# A nanobody against ketosteroid isomerase

Target, ketosteroid isomerase from Acidobacteriota: MASNNVETLRAAHESWNRRDFAGVVRNSAESLVYTDNARSLSLNGPDKFREWTEAWAKAFSDGRITKPEYIDAGDIVIARFTAEGTNDGPFGSLPPTGGKMSLPFCEICHFDKQGRIVSGGCYYDQYTLLTQLGHIQPLAEAA

Starting binder, a 113-residue nanobody: QVQLVESGGGLVQPGRSLRLSCAASGYPISLVLNAWYRQAPGKQRELVASINTKGITVYADSVKGRFTISRDNGKNTVYLQMNSLKPEDTAVYYCNVGGPGYWGQGTQVTVSS

This is the structural model for those sequences.
């Protein structure tokens, strides 16, 4: 049986796909700490987390979370999904490239007893992203 | 070590063309995204054009159809062909290699009667 915590995380992902950013943070605790582990960014509070999710949408106007799978571990939920999109906007200091992203993510969120997200983080391969977008050339394969 | 030298700027009349060159030494430009930025007085630096490692190009809306970014990997040089120049194109143009990476000193382009 899917937990309320799984459905909370699913609803946040579906909100992002609709560009409903208020929905993305609706069930986040005010004390939220969210980490982008590929970029070593700590995002304190729902407002900073929301800005981070908006930055992805700005960089990839057609961006979508696809193929989500959820693992229910009680007060921890793990999500795996693919982020897809075309880089048609700036992403922080990085210029738009016109390149296409198809990037596996792993997200881990911790929930309190009230079903609010109190901490979370995502993992993705920054090398894969940068090579997909053509910021860098792939390294030579080992012979 | 890594040096980027822009050339080809100058004073030209509206409607004319210029070709900017950015000669790189100490780093192969083929390994990373290459870009041209410009900064007009009192304005923020803006992307003009980029070419990624796969040859995909991006242009600012204000220059689409008039400017072309290209590169010659053998000469380790990035180019910006600027046609149909307008007074609004007046700026210092900067070559960039590798996003936040390496920047040239800039070359002035002035378009005026």
């Amino acid at each position: 049986m899917a937990s309320n915590n799984v459905e909370t995380l699913r609803a946040a992902h579906e909100s992002w796909n609709r560009r409903d950013f208020a929905g993305v943070v609706r069930n986040s605790a005010e004390s939220l700490v969210y980490t982008d582990n590929a970029r070593s960014l700590s995002l304190n509070g729902p407002d900073k987390f929301r800005e981070w999710t908006e930055a992805w949408a700005k960089a990839f106007s057609d961006g979508r979370i696809t193929k989500p799978e959820y693992i229910d571990a009680g007060d921890i939920v793990i999500a795996r999904f693919t982020a897809e999109g075309t880089n048609d906007g700036p992403f922080g200091s990085l210029p738009p490239t016109g390149g296409k992203m198809s990037l596996p993510f792993c997200e881990i969120c911790h929930f309190d007893k009230q079903g609010r997200i109190v901490s979370g983080g995502c993992y993705y391969d920054q090398y894969t992203l940068l090579t997909q977008l053509g910021h860098i050339q792939p390294l030579a394969e080992a012979a | 070590q890594v040096q980027l030298v822009e050339s080809g700027g100058g004073l030209v009349q509206p409607g004319r063309s210029l070709r900017l060159s950015c000669a790189a030494s100490g780093y192969p430009i083929s390994l990373v995204l290459n870009a041209w930025y410009r900064q007009a007085p009192g304005k923020q630096r803006e992307l003009v054009a980029s070419i990624n490692t796969k040859g995909i190009t991006v242009y600012a809306d204000s220059v689409k159809g008039r400017f072309t970014i290209s590169r010659d990997n053998g000469k380790n040089t990035v180019y910006l062909q600027m046609n149909s120049l307008k007074p609004e194109d007046t700026a210092v143009y900067y070559c960039n290699v590798g996003g936040p990476g390496y920047w040239g000193q800039g070359t002035q382009v002035t378009v005026s009667s």

The site comprised two stretches of the target, Pro95 to Gly98 and Gln132 to Gln137, both largely loop. The binder met the first mostly through nonpolar side chains, while its CDR1 and CDR2 loops hydrogen bonded to the backbone of the second. Numbering is sequential along each chain and follows no antibody scheme.

All structures and outcomes were computed, and none was confirmed by experiment. Each candidate was built on, and compared with, the working design, meaning the best sequence up to that point.

## CDR2 and the CDR3 edge

Candidate 1 combined Thr53Trp and Pro100Phe, and its predicted binding strength was far below that of the starting design. Binder Thr53 had hydrogen bonded to target Gly134 through both backbone and side chain, while resting against Gly134, Ile136 and Gln137. Binder Pro100 had only grazed target Ser93 and Leu94. The variant could not be placed reliably. Losing the threonine was a plausible cause, though the substitutions were not separated.

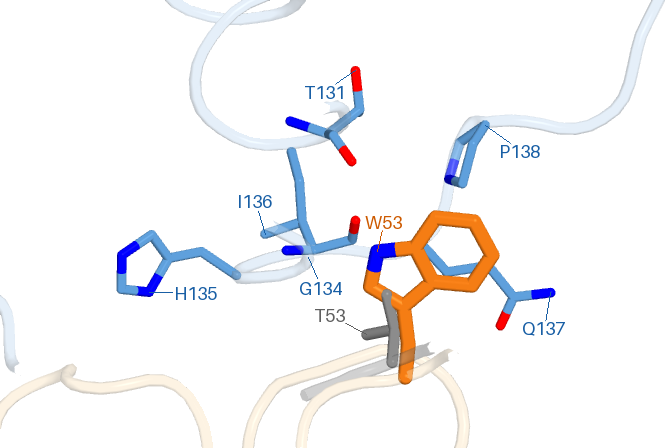
Thr53Trp laid onto the earlier pose near target Gly134 to Pro138, with the old side chain gray, the new one orange and target residues blue. Throughout, dashed lines are the polar contacts of just the one model drawn; the text goes by what most predictions agree on, which may be fewer bonds.

Candidate 2 carried Ser50Tyr, and modelled engagement of the target waned sharply. The small hydroxyl side chain of binder Ser50 had hydrogen bonded to the backbone of target Pro96. No dependable complex emerged with tyrosine, perhaps because its ring needed more room than lay beside that backbone.

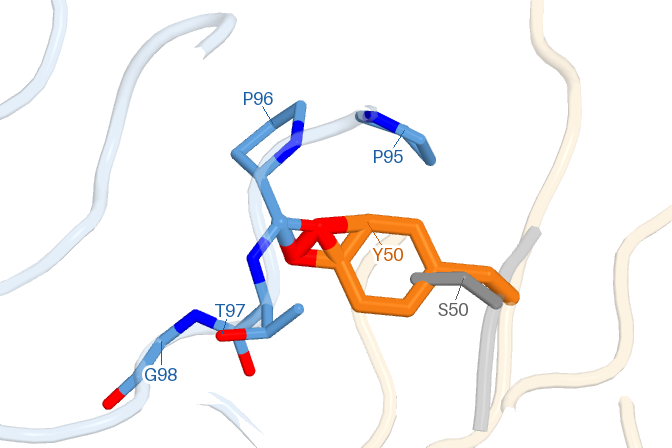
Ser50Tyr beside target Pro95, Pro96, Thr97 and Gly98.

Introduced alone in candidate 3, Thr53Ile was predicted to impair binding severely, and the binder's placement became uncertain. Isoleucine branches as threonine does but has an ethyl group in place of the hydroxyl. Branching was therefore probably not enough, and the hydrogen bond to target Gly134, the smaller size or both seemed to matter.

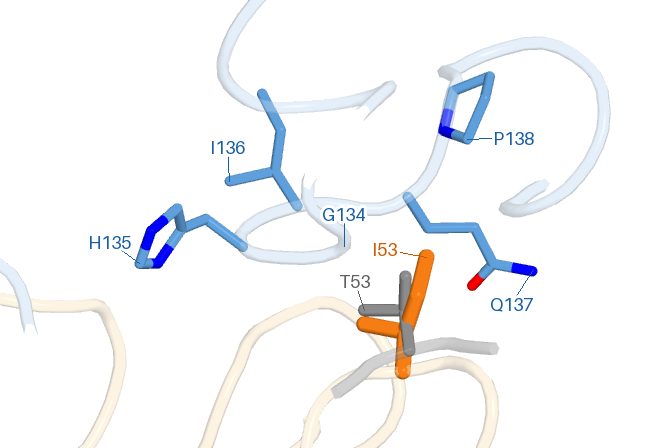
Thr53Ile beside target Gly134 to Pro138.

After Ser50Ile and Val58Phe, candidate 4 was expected to bind far more loosely. Binder Val58 had lain against target Pro96 and Thr97, next to the hydrogen bond from binder Ser50. Enlarging both side chains may have crowded this loop, but no trustworthy structure was available to show which did the harm.

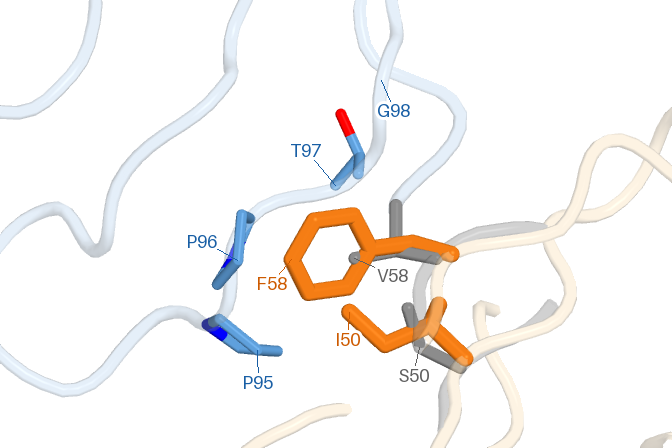
Ser50Ile and Val58Phe laid onto the earlier pose, with target Pro95 to Gly98.

Candidate 5 carried Pro100Leu, and its predicted affinity stayed about level with the working design. The binder's proline had only brushed target Ser93 and Leu94, and leucine made no consistent contact. The larger nonpolar side chain apparently found nothing to cover, and it was not kept.

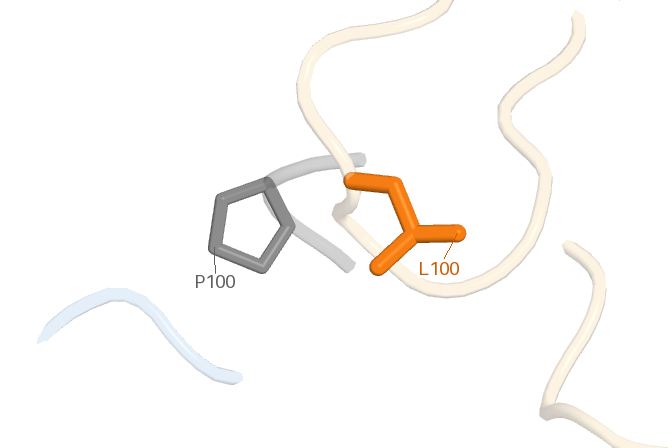
Pro100Leu, with the old binder laid onto the new pose and no target residue close enough to draw.

## CDR1 together with CDR2

Candidate 6 paired Leu33Phe with Val58Leu, and computed binding strength was much lower than for the working design. Binder Leu33 had bridged the two target stretches, touching Thr97 and His135 and sharing a backbone hydrogen bond with His135. Binder Val58 had covered target Pro96 and Thr97. No clear binding mode remained, and either larger side chain could have upset the fit around target Thr97.

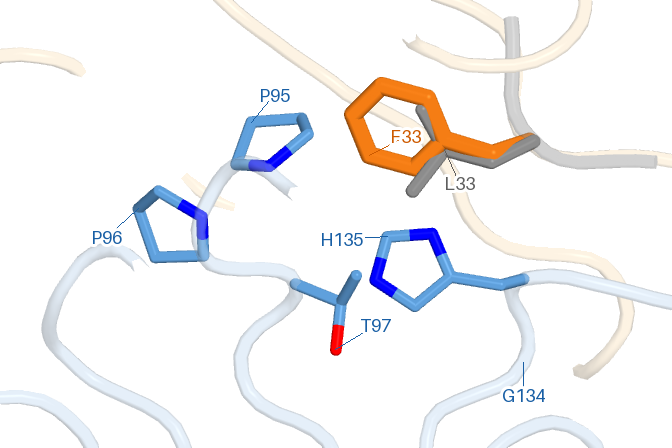
Leu33Phe among target Pro95, Pro96, Thr97, Gly134 and His135.

Candidate 7 combined Leu31Phe and Ser50Val, and predicted engagement of the target intensified. Binder residue 31 kept its backbone hydrogen bond with target Gln137. Binder Val50 gave up the serine's bond to target Pro96 and settled against Pro95, whose nonpolar ring suits a small hydrophobic partner. Binder Leu33 now also reached that ring, and binder Asn52 gained a hydrogen bond to the backbone of target Thr97. The contacts pointed toward position 50, but neither substitution was tested alone. Both entered the working design.

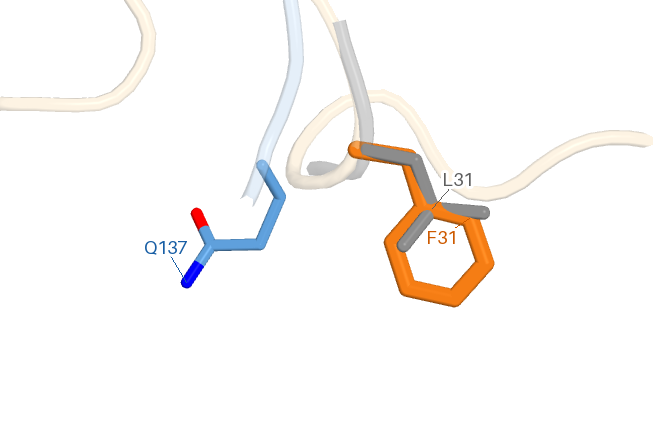
Leu31Phe beside target Gln137.

Together in candidate 8, Val32His and Thr53Ser greatly impaired modelled binding, leaving no reliable complex. Binder Val32 had made only glancing contact with target His135 and Ile136. Serine retained a hydroxyl at binder position 53 but lacked the threonine's methyl group. Lost packing there, the bulkier histidine or both could have been responsible.

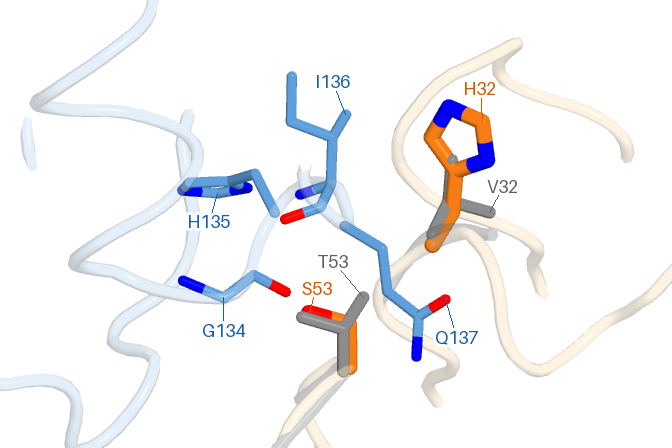
Val32His and Thr53Ser beside target Gly134 to Gln137.

## CDR3 and the target's proline loop

After Gly99Ser in the binder, candidate 9 was predicted to bind more tightly. The glycine had made no consistent contact, whereas serine lightly touched target Leu94, Pro95 and His135. Binder Leu33 meanwhile lost its contact with target Pro95. These small shifts did not clearly explain the gain, although serine is less flexible than glycine and may have steadied CDR3. Ser99 joined Phe31 and Val50 in the working design.

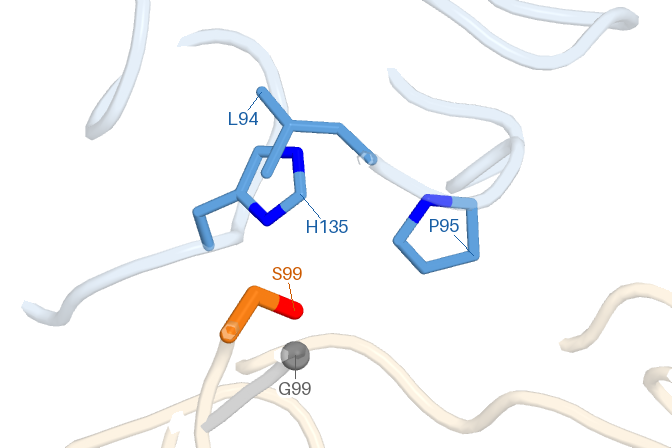
Binder Gly99Ser near target Leu94, Pro95 and His135.

## CDR1 and the base of CDR2

Candidate 10 carried Phe31Tyr, and its computed affinity remained about level with the working design. The backbone hydrogen bond with target Gln137 persisted, and the added hydroxyl found no partner on the target. This fitted a position that worked mainly through its backbone. The binder kept Phe31.

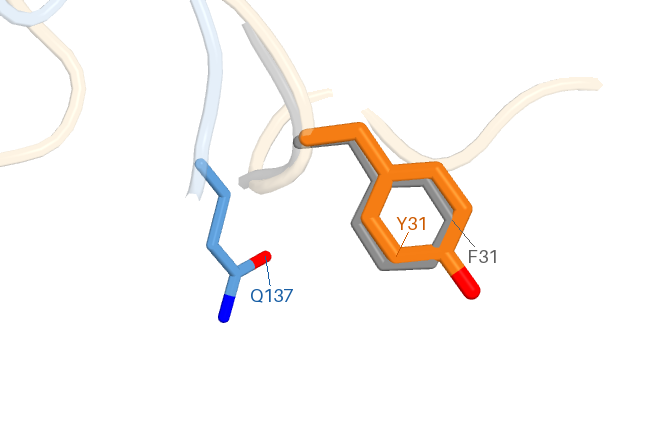
Phe31Tyr next to target Gln137.

Candidate 11 combined Phe31His and Val50Ile, and predicted binding strength fell far below that of the working design. Binder His31 kept the backbone bond with target Gln137 and added a further hydrogen bond to that residue. Binder Ile50 still rested on target Pro95, but the binder's framework residue Leu47 no longer did. The longer isoleucine may have displaced its neighbor, though a cost from histidine could not be excluded. Either way, the added hydrogen bond did not rescue the pair.

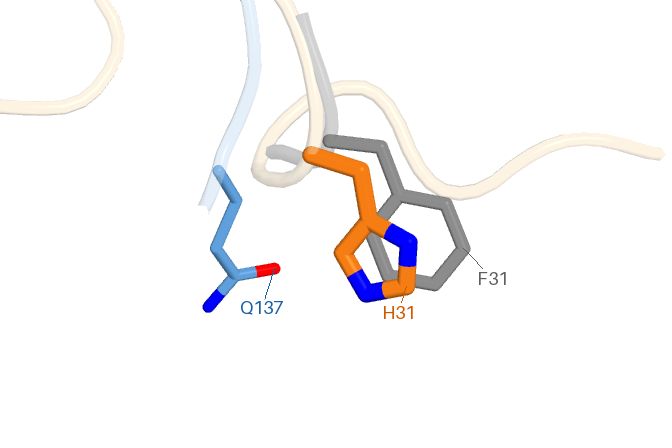
Phe31His with target Gln137.

Candidate 12 made the reversions Phe31Leu and Val50Ser, and modelled engagement persisted essentially unchanged. Binder Leu31 held the backbone bond with target Gln137, Ser50 regained its bond to target Pro96, and binder Asn52 lost its bond to target Thr97. This sequence differed from the start only by Gly99Ser, so the earlier pair seemed to add little once Ser99 was present. The working design nevertheless retained Phe31 and Val50.

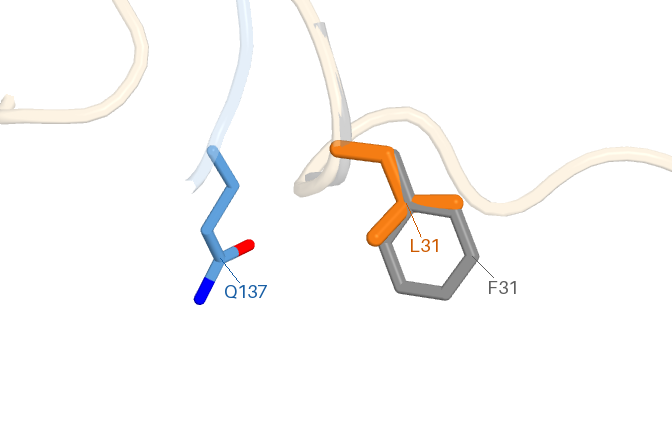
Phe31Leu beside target Gln137.

In candidate 13, Val32Ala had no appreciable effect on predicted binding. Alanine skimmed target His135 and Ile136 just as valine had, suggesting that the valine's methyl groups contributed little to the interface. The substitution was not carried forward.

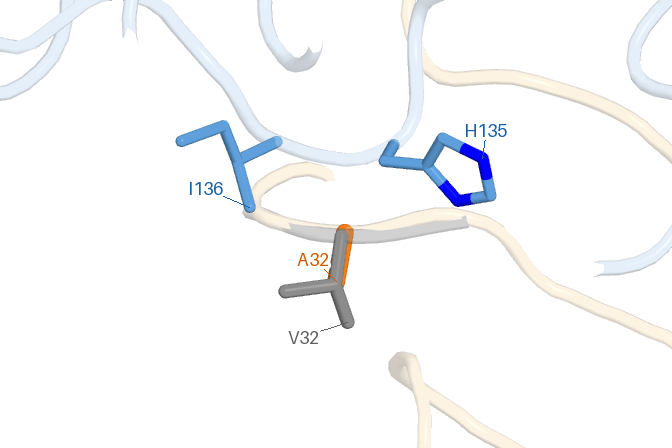
Val32Ala near target His135 and Ile136.

## CDR2 and its neighbors along the target backbone

After Asn52Phe, candidate 14 was expected to bind much more loosely. Binder Asn52 had linked the two target stretches, hydrogen bonding to the backbones of Thr97 and Leu133 while lying against Gly134. The variant had no convincing placement. A phenyl ring cannot make those bonds and was probably too bulky for the space.

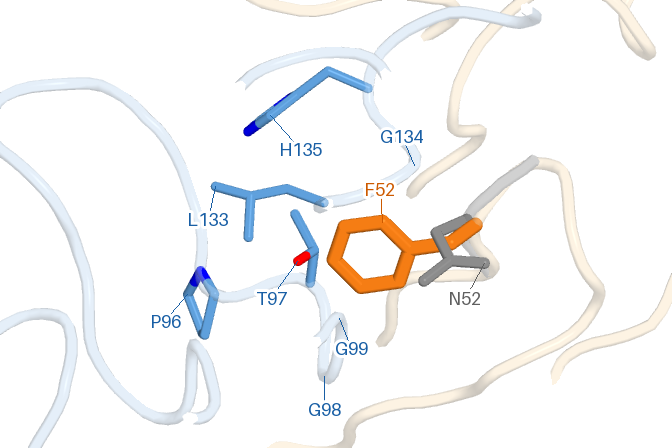
Asn52Phe laid onto the earlier pose, with target Pro96 to Gly99 and Leu133 to His135.

Candidate 15 carried Thr53Tyr, and its predicted affinity sank far below that of the working design. The geometry of the complex was unresolved. Tyrosine has a hydroxyl but holds it at the far end of a ring, where it presumably could not reproduce the threonine's short reach to target Gly134.

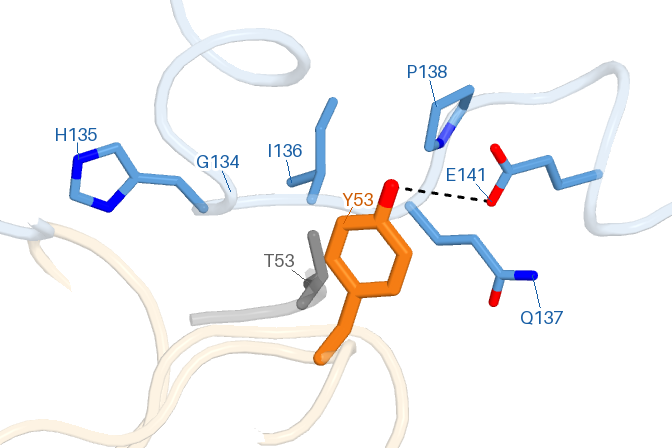
Thr53Tyr near target Gly134 to Pro138 and Glu141.

Candidate 16 paired Val32Thr with Thr53Ile, and computed binding strength was far lower than for the working design, with no credible arrangement on the target. Isoleucine again removed the hydroxyl that had bonded to target Gly134. Its effect alone in candidate 3 suggested that it was enough to explain the loss, so little could be learned about threonine at the binder's peripheral position 32.

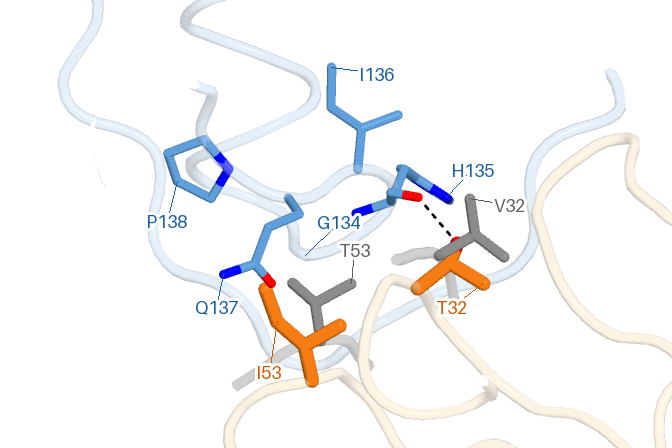
Val32Thr and Thr53Ile beside target Gly134 to Pro138.

Candidate 17 combined Val50Glu and Ile56Leu, and predicted engagement waned steeply. Binder Val50 had contacted target Pro95, and binder Ile56 had covered target Gly98. The variant could not be positioned with confidence. Burying a charge against a proline ring was a likely cost, but the altered branching at position 56 was never examined separately.

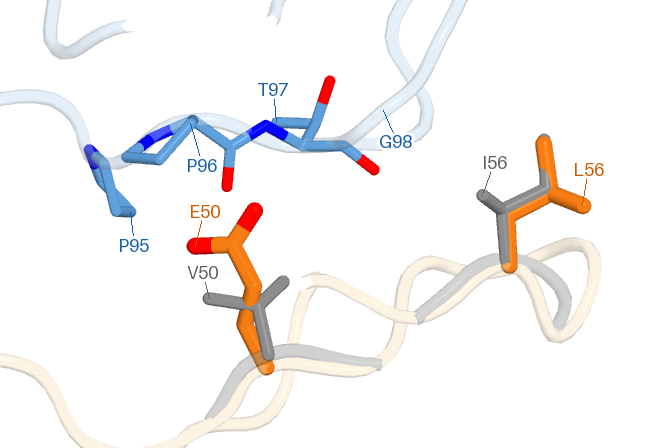
Val50Glu and Ile56Leu laid onto the earlier pose, with target Pro95 to Gly98.

In candidate 18, Asn52His was predicted to impair binding severely, and no well-defined complex emerged. Histidine can donate hydrogen bonds, but its ring probably could not match the amide's fit among target Thr97, Leu133 and Gly134. Taken with the phenylalanine result, this suggested that polarity alone was insufficient and that size and geometry mattered.

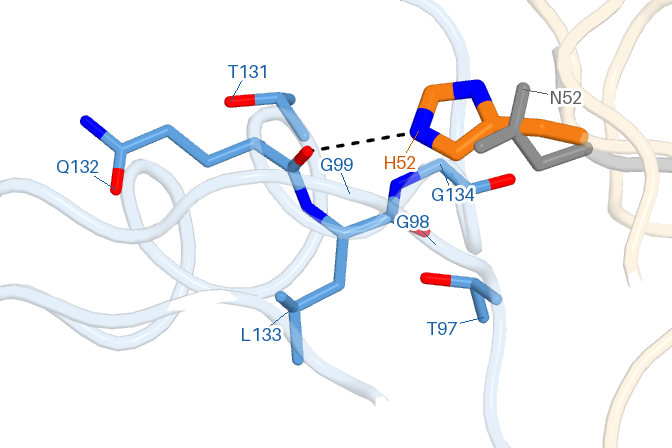
Asn52His among target Thr97 to Gly99 and Thr131 to Gly134.

## The whole interface

The best design overall was candidate 9, carrying Leu31Phe, Ser50Val and Gly99Ser: QVQLVESGGGLVQPGRSLRLSCAASGYPISFVLNAWYRQAPGKQRELVAVINTKGITVYADSVKGRFTISRDNGKNTVYLQMNSLKPEDTAVYYCNVGSPGYWGQGTQVTVSS

It was predicted to bind far better than the start, and its interface was modelled with moderate confidence.

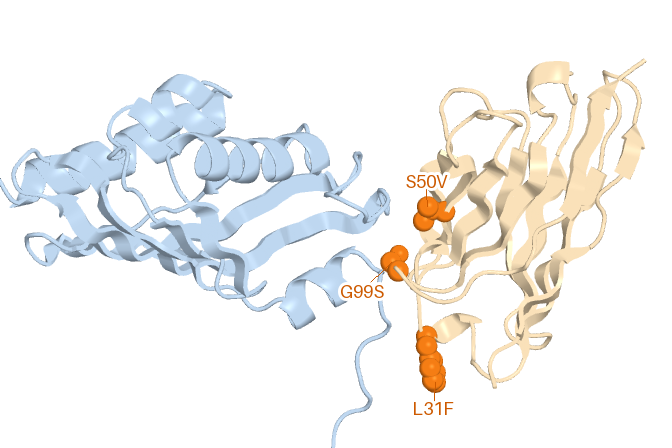
The final complex, with the target pale blue, the binder pale orange and side chains that differ from the start as orange spheres.

The predictions favored a binder that met this target's exposed backbone with compact polar side chains. Binder Asn52 bonded to target Thr97 and Leu133, and binder Thr53 to target Gly134. Every candidate that replaced either fared far worse. Binder residues 31, 33 and 54 extended the hydrogen bonding to the backbones of target Gln137, His135 and Gln132, respectively.

Along target Pro95 to Gly98, the favored surface was aliphatic, supplied by binder Leu33, Leu47, Ile56 and Val58, although none of these was varied alone. Binder position 50 suited a small residue, either valine or serine, and serine was preferred over glycine at 99. The binder's margins were more tolerant, accepting leucine, phenylalanine or tyrosine at 31, alanine at 32 and leucine at 100.

The predictions argued against rings at binder positions 50, 52 and 53, and against isoleucine at 53. Less certainly, because the evidence came from paired substitutions, they also disfavored isoleucine or glutamate at 50 and added bulk at 33 or 58.